Editing a nanobody against a BON domain-containing protein

The target is a BON domain-containing protein from the Terrabacteria group.

Target sequence, possibly a single domain: MTNTNTTVENQKQPDSYEIHLKGHLDARWTGWFDGFTITLTDSGETILTGSVADQAALHGLLKKVRDLGLPLLSINPIKQ

Starting nanobody, numbered sequentially rather than by an antibody scheme: QVQLVESGGGLVQAGGSLRLSCAASGFTHPIIGMAWFRRAPGKEREFVAAIEWDDGTTFYTDSVKGRFTISRDHAKNTVSLQMNSLRPEDTAVYYCAASSLNERTRTIRTYWGQGTRVTVSA

Here is the predicted structure of the unmutated complex.
């Protein structure tokens, strides 16, 4: 499986991320991440999965994550 | 299929009261919480109040504590927001949100109403 784009002149592909937080989101925060898939794991983590349109959107997402106050465990780009 | 219908908005003078209601229907997975958000002109949508569906735990943004009360009716899947001592800065479109949990996939989906306008005049 190859993610290389060698022939496209304007390669604007939104990046997807998987973000792991320690703890489960409560009712205050579930509406903040509309547009993301939110998974509440049995181990007590929250996984946010979704795409961001550009770097400004990524920084906006990271600001929301910071404001949550849940420990951030990881942020990883994902392919797809 | 899924519907959230807000009601109760309107024009009120500062110091007055309004009661918003939101009725949820068409959900095929359990509602785990409902909330109110608001959007004032020229501002981003902000959190106002929320209630956990099972245990009734409530949350409020600091600027509304002591003035607003969120409550739920389990049987009707309805959330209400009693707004007392209203101020001009409470002027906004108020949106109801409901989050459901797909227990098989353990994923949450949030649904939004169309909004109800609240205008508080000096």
């Amino acid at each position: 499986m190859t993610n290389t784009n060698t022939t496209v002149e304007n390669q604007k592909q939104p990046d997807s991320y998987e973000i792991h937080l320690k703890g489960h989101l409560d009712a205050r925060w579930t509406g903040w991440f509309d547009g993301f898939t939110i998974t509440l794991t049995d181990s007590g983590e929250t996984i946010l999965t979704g795409s961001v349109a550009d770097q400004a959107a990524l920084h906006g997402l990271l600001k929301k994550v910071r404001d949550l106050g849940l420990p951030l465990l990881s942020i990883n780009p994902i392919k797809q | 299929q899924v519907q959230l219908v807000e009601s109760g908005g309107g024009l009120v003078q500062a110091g007055g009261s309004l009661r918003l209601s939101c009725a949820a229907s068409g959900f095929t997975h359990p509602i785990i919480g409902m909330a109110w958000f608001r959007r004032a002109p020229g501002k981003e949508r902000e959190f106002v109040a929320a209630i956990e569906w099972d245990d009734g735990t409530t949350f409020y943004t600091d600027s509304v504590k002591g003035r607003f009360t969120i409550s739920r009716d389990h049987a009707k899947n309805t959330v209400s927001l009693q707004m007392n001592s209203l101020r001009p800065e409470d002027t906004a479109v108020y949106y109801c949100a409901a989050s459901s949990l797909n227990e098989r996939t353990r994923t949450i989906r949030t649904y939004w109403g169309q909004g109800t306008r609240v205008t508080v005049s000096a």

All structures and effects on binding described here are computed predictions, not measurements.

The first step is Ile51Phe/Thr107Phe in the nanobody. Ile51, in CDR2, grazes target Ala27, while Thr107, in CDR3, lightly touches the target strand at Thr37, Ile38 and Thr39. The modelled interaction gets weaker, and the starting design remains the parent sequence, the best so far and the base for the next edits. The variant cannot be placed reliably on the target. A ring may be too bulky at one of these sites, but the two edits cannot be separated.

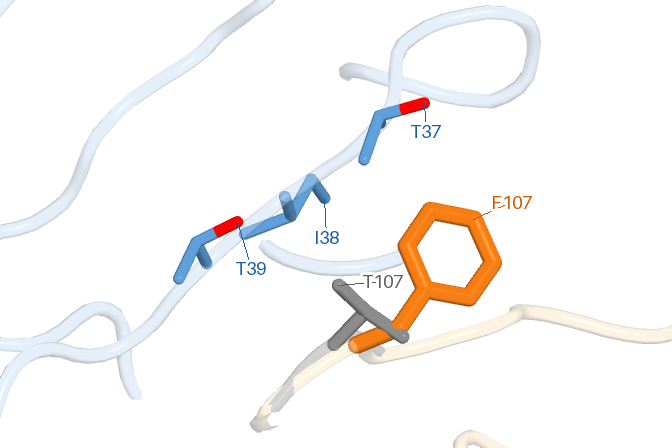
Thr107Phe overlaid on the parent pose near target Thr37, Ile38 and Thr39, with the old side chain gray, the new one orange and target residues blue. In every panel, a dashed line is a polar contact in that particular model; the text follows the consensus of the predictions, so the two can differ.

Next comes Asp55Ser/Thr107Val. Asp55, in CDR2, has no consistent partner, and Thr107 brushes the target strand. Predicted affinity is about unchanged, so neither edit is kept. Ser55 also lacks a steady contact, and Val107 touches the same three residues. Valine has nearly the shape of threonine, which suggests that the hydroxyl is dispensable.

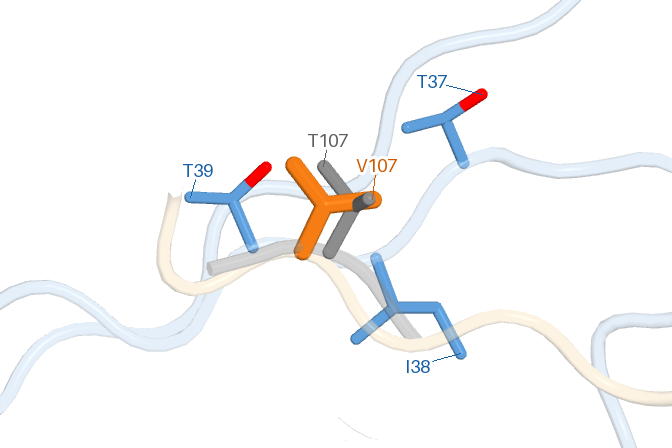
Thr107Val beside target Thr37, Ile38 and Thr39.

Thr107Leu changes that lightly touching residue alone. The variant scores below the parent sequence and has no dependable placement. Threonine and valine branch at the beta carbon and favor an extended backbone, whereas leucine branches farther out. That may matter because the binder residues on either side, Arg106 and Ile108, pair their backbones with the target strand.

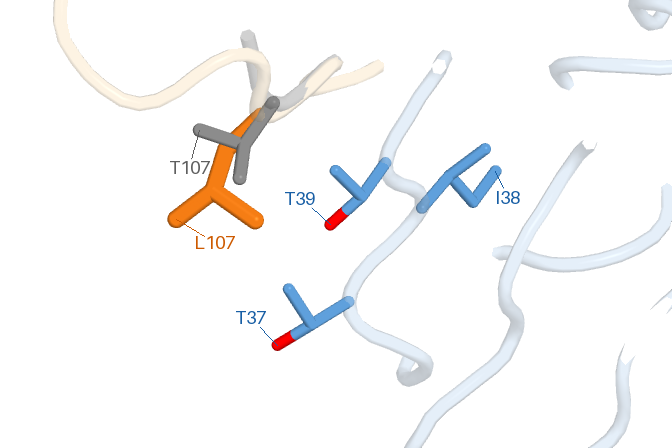
Thr107Leu overlaid on the parent pose, with target Thr37, Ile38 and Thr39.

In Ala35Val/Phe59Ala, the CDR1 alanine has no steady contact, and the CDR2 phenylalanine lies against target Asp26 and Arg28. The pair is predicted to be tolerated, without gain, and is set aside. Val35 grazes target Arg28, and Ala59 meets Arg28 and Trp29. Nearby, the backbone of binder Thr58 gains a hydrogen bond to target Arg28, while binder Glu52 loses its bond to target Ala27. Gains and losses may roughly cancel.

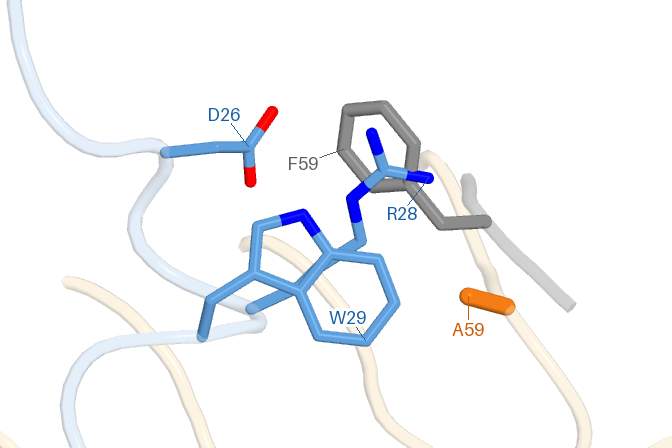
Phe59Ala with target Asp26, Arg28 and Trp29.

Ala35Ile/Phe59Gln/Ile108Phe alters those two positions along with CDR3 Ile108, which nestles against target Thr30, Ile38 and Leu40 and shares a backbone hydrogen bond with Ile38. The modelled interface deteriorates sharply. No reliable complex emerges. The ring may overfill the space at 108, though either other edit could contribute.

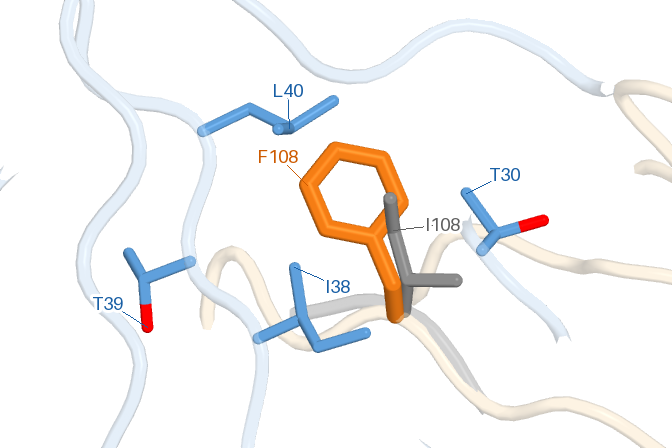
Ile108Phe overlaid on the parent pose, with target Thr30, Ile38, Thr39 and Leu40.

Gly33Glu/Glu52Ser/Thr110Ile spans all three CDRs. Gly33 just reaches target Ala27. Glu52 rests on Ala27 and bonds to its backbone, close to the like charge of target Asp26, while Thr110 bonds to the backbone of target Thr30. Predicted affinity falls steeply, and the variant's position is uncertain. Glutamate may lack room where glycine sat, and isoleucine cannot supply threonine's side-chain hydrogen bond, but neither cause is isolated.

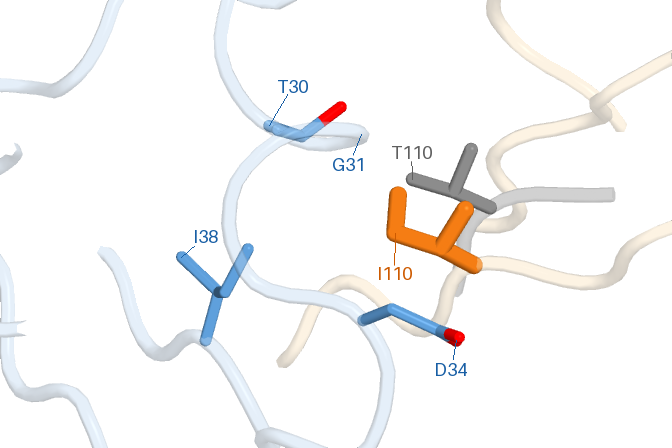
Thr110Ile with target Thr30, Gly31, Asp34 and Ile38.

Ile51Tyr replaces the CDR2 residue that skims target Ala27. The variant scores level with the parent sequence and is not retained. Tyrosine makes the same marginal contact. Since a ring fits here, Thr107Phe becomes the likelier cause of the loss in the first step.

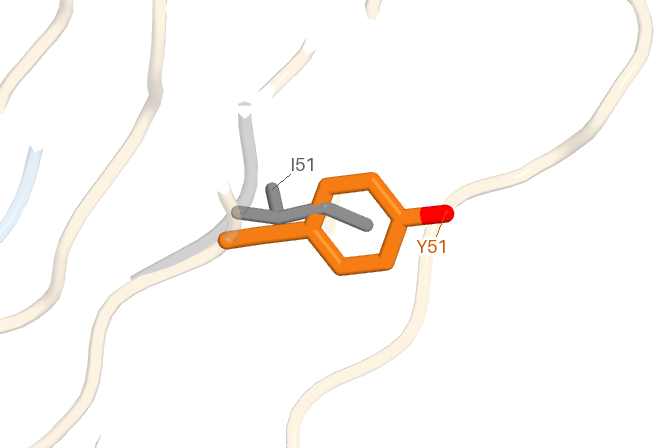
Ile51Tyr, with no target residue close enough to be drawn.

Phe59Leu exchanges the ring lying on target Asp26 and Arg28 for a smaller hydrophobic group. The modelled interaction gets stronger, and this variant becomes the parent sequence. Leu59 sits against target Arg28 and Trp29. Binder Ile32 now meets target Ala27, and binder Thr57 and the Thr58 backbone engage Arg28. In exchange, binder Phe47 leaves Arg28, Ala50 loses its contact with Ala27, and Glu52 loses its hydrogen bond there. Ala35Val/Phe59Ala gives a similar rearrangement without benefit, so leucine may be small enough to allow the change yet large enough to bury useful surface.

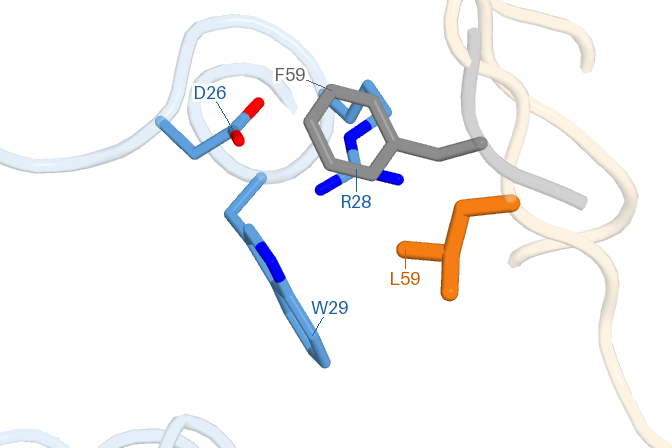
Phe59Leu with target Asp26, Arg28 and Trp29.

The following step is Ile32Val/Gly33Leu/Ser99Asp. In CDR1, Ile32 leans on target Ala27 and Gly33 brushes it, while CDR3 Ser99 hydrogen-bonds to target Thr30. The combination is predicted to be severely damaging. With no trustworthy placement, the cause stays open, although added bulk at 33 or charge at 99 could plausibly hold the target helix away.

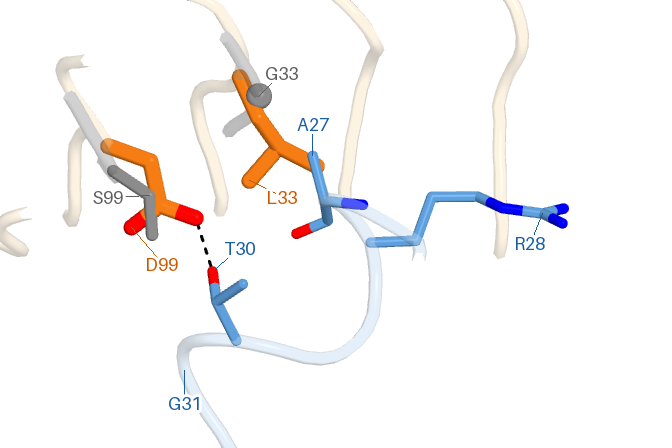
Ser99Asp and Gly33Leu with target Ala27, Arg28, Thr30 and Gly31.

Asp54Arg/Thr107Val/Thr110Leu follows. In the current parent sequence, CDR2 Asp54 has no steady partner, Thr107 rests on target Thr39, and Thr110 only grazes target Thr30 and Gly31. Predicted affinity rises, and all three edits are carried forward. Leu110 lies against target Gly31 and Asp34, Val107 touches the strand lightly, and Arg54 finds no lasting contact. Glycine leaves backbone surface exposed for a longer nonpolar side chain to cover, so Leu110 is a plausible source of the gain, though it is not tested alone.

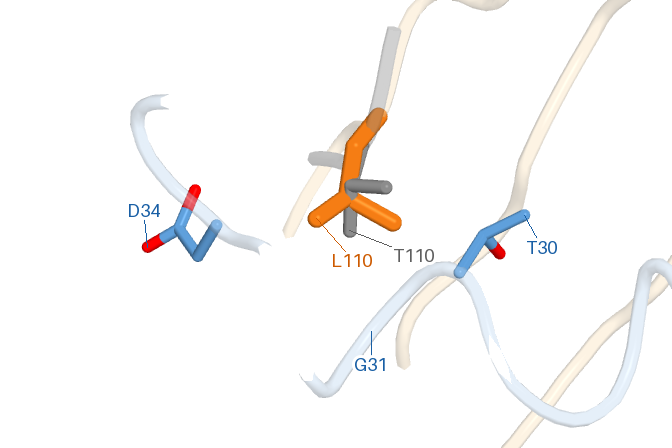
Thr110Leu with target Thr30, Gly31 and Asp34.

With Glu52Asn/Leu101Phe, the glutamate being replaced lies along target Arg28, and the CDR3 leucine has no consistent contact. The modelled interface improves, and both edits join the parent sequence. Asn52 stays against Arg28 and Phe101 reaches target Leu40, although binder Phe37 loses touch with target Trp32. The benefit could come from the new hydrophobic contact, from removing a negative charge in the neighborhood of target Asp26, or from both.

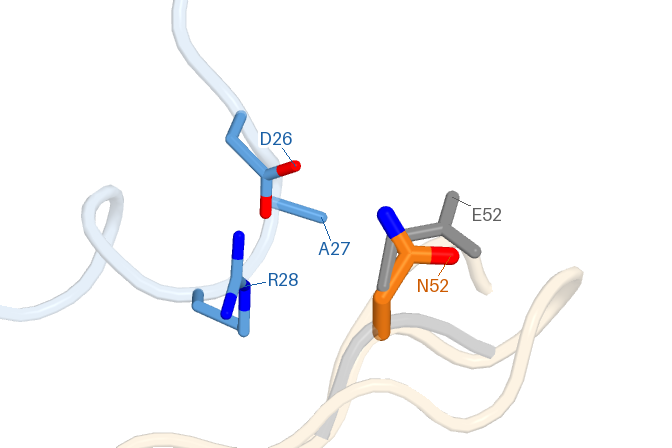
Glu52Asn with target Asp26, Ala27 and Arg28.

Ala50Val/Asn52Gln enlarges two CDR2 residues that both touch target Arg28. This variant scores far below the parent sequence and lacks a credible position on the target. Both edits are chemically mild, which suggests that space around the arginine is tight at one or both sites.

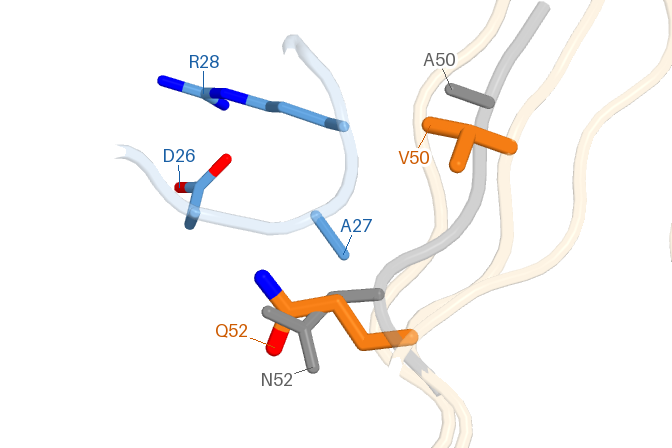
Asn52Gln and Ala50Val with target Asp26, Ala27 and Arg28.

In Leu59Ile/Thr105Ser/Leu110Phe, Leu59 starts against target Arg28 and Trp29, CDR3 Thr105 skims target Thr39, and Leu110 covers target Gly31 and Asp34. The modelled interaction gets weaker. Phe110 extends its reach to target Thr30, Phe33 and Ile38, and Ser105 still skims Thr39, but Ile59 loses Trp29. Binder Asn52 and Thr58 also give up their interactions with Arg28, as does Ile108 with Thr30. Broader contact at one site apparently fails to repay a disturbed fit elsewhere.

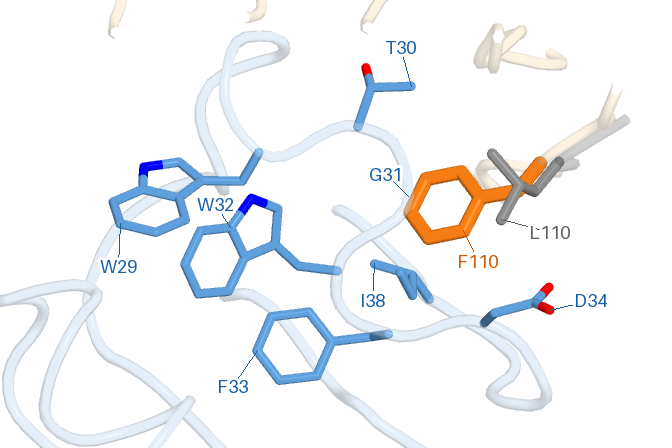
Leu110Phe with target Thr30, Gly31, Phe33, Asp34 and Ile38 among the residues drawn.

Arg106Leu edits a CDR3 residue that hydrogen-bonds to the backbone of target Leu40, rests on Leu40 and Asp42, and forms a salt bridge with Asp42. Predicted affinity falls a long way. The nanobody shifts, leaving Leu106 against target Gly44 with a backbone hydrogen bond to target His24. Leucine offers neither charge nor side-chain hydrogen bonds, so this single edit suggests that arginine's polar contacts hold CDR3 in register.

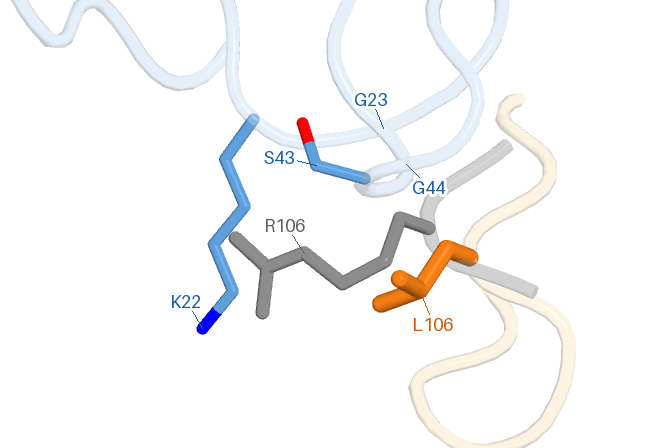
Arg106Leu near target Lys22, Gly23, Ser43 and Gly44, with the parent binder overlaid on the variant's pose.

Thr57Trp/Leu59Trp/Arg106Lys changes the same arginine and two CDR2 residues. Thr57 touches and hydrogen-bonds to target Arg28, and Leu59 contacts target Arg28 and Trp29. The modelled interface deteriorates greatly. The nanobody again moves: Trp57 meets target Arg66, Trp59 brushes that region, and Lys106 lands by target His24 and Gly44. Several contacts with Ala27 and Arg28 disappear. The resemblance to Arg106Leu hints that positive charge alone is insufficient, but two tryptophans could also force the move.

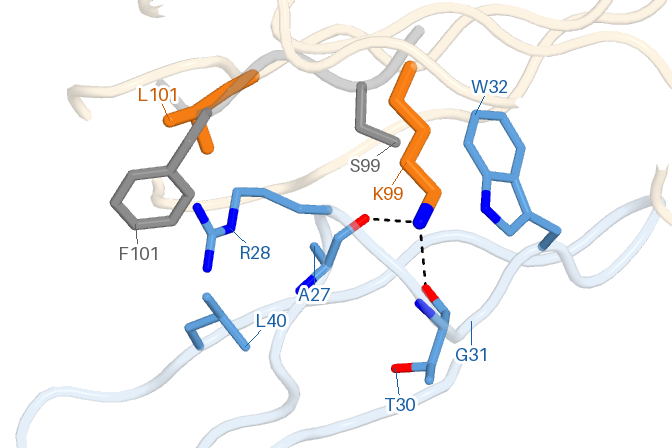
Ser99Lys and Phe101Leu with target Ala27, Arg28, Thr30, Gly31, Trp32 and Leu40.

That step is tried directly after Asn52Phe/Ser99Lys/Phe101Leu, which starts from the same parent sequence. There, Asn52 lies against target Arg28, Ser99 touches and bonds to target Thr30, and Phe101 rests on target Leu40. The set is predicted to be highly damaging and yields no reliable complex. Crowding at 52 or 99 is a reasonable guess, since each receives a much larger side chain.

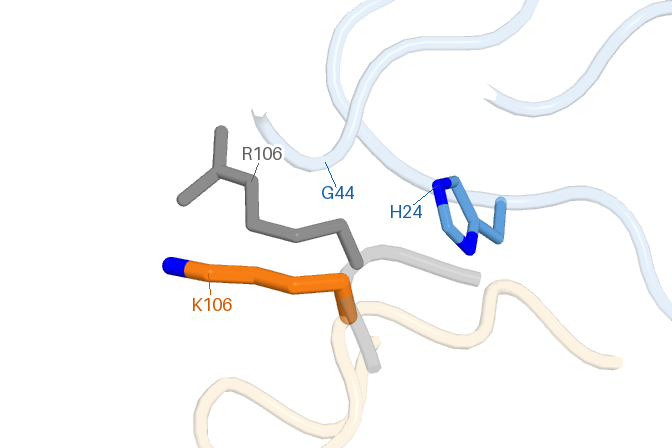
Arg106Lys near target His24 and Gly44, with the parent binder overlaid on the variant's pose.

Phe101Ile changes only the ring resting on target Leu40. Predicted affinity holds about steady, and the parent sequence keeps phenylalanine. Ile101 makes only slight contact with Leu40, and binder Arg106 no longer sits closely against target Leu40 and Asp42. The contacts do not explain why this costs so little, but the result cautions against crediting Phe101 alone for the earlier gain.

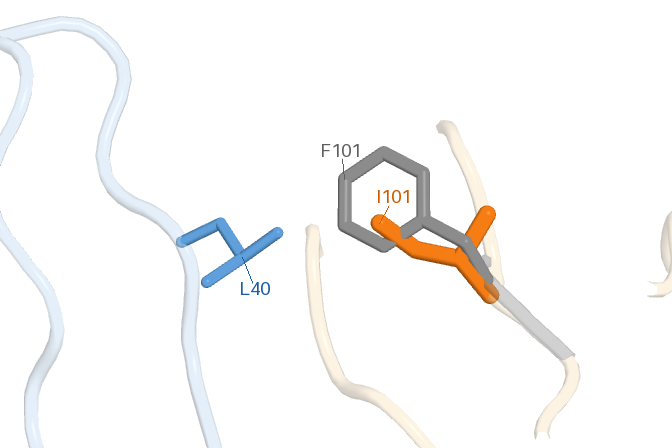
Phe101Ile beside target Leu40.

In Ala50Asp/Ile51Asn/Val107Lys, Ala50 starts against target Arg28, Ile51 grazes it, and Val107 brushes the target strand. The modelled interaction gets much weaker. Asp50 bonds to the Arg28 backbone, Lys107 meets target Thr37, and Asn51 has no steady partner. Binder Asn52 switches from Arg28 to a bond with target Asp26, while the close fit of Thr57 and the Thr58 backbone bond to Arg28 are lost. An acid beside an arginine looks attractive, but burying it may disrupt the surrounding fit, and the other edits may add to the cost.

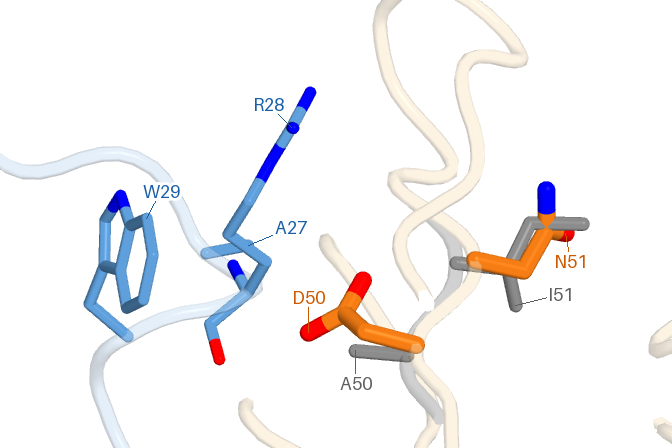
Ala50Asp and Ile51Asn with target Ala27, Arg28 and Trp29.

The best design overall carries Glu52Asn/Asp54Arg/Phe59Leu/Leu101Phe/Thr107Val/Thr110Leu. It scores far above the starting nanobody, and its interface is predicted with confidence.

Final sequence: QVQLVESGGGLVQAGGSLRLSCAASGFTHPIIGMAWFRRAPGKEREFVAAINWRDGTTLYTDSVKGRFTISRDHAKNTVSLQMNSLRPEDTAVYYCAASSFNERTRVIRLYWGQGTRVTVSA

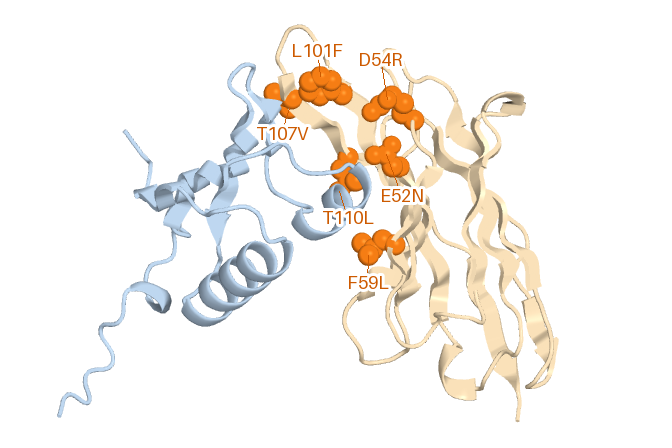
The whole final complex, with the target pale blue, the binder pale orange and side chains that differ from the start as orange spheres.

The predictions favor a binder that fits around target Arg28 with CDR2 and pairs with the target strand through CDR3. Around Arg28, they favor compact, uncharged binder residues: Ala50, Asn52 and Thr57, supported by the Thr58 backbone. Leucine at 59, against target Arg28 and Trp29, is the one improvement traced to a single edit.

Along the strand, they favor arginine at binder position 106 for target Leu40 and Asp42, a small beta-branched residue at 107, and isoleucine at 108 for target Thr30, Ile38 and Leu40. Phenylalanine or isoleucine serves at 101. By the helix, the favored design has Ser99 bonding to target Thr30 and Leu110 covering target Gly31 and Asp34. Its unedited framework also takes part, with Phe37 and Phe47 against target Gly31 and Trp32, and Arg45 and Trp112 making polar contacts with target Asp34.

The predictions argue against leucine at binder positions 106 and 107. Less certainly, because the edits come in groups, they argue against added bulk or charge at 33, 50 and 99, and against large rings at 52, 57, 59 and 108. New contacts tend not to pay when they loosen the modelled fit around target Arg28 or pull CDR3 off the strand.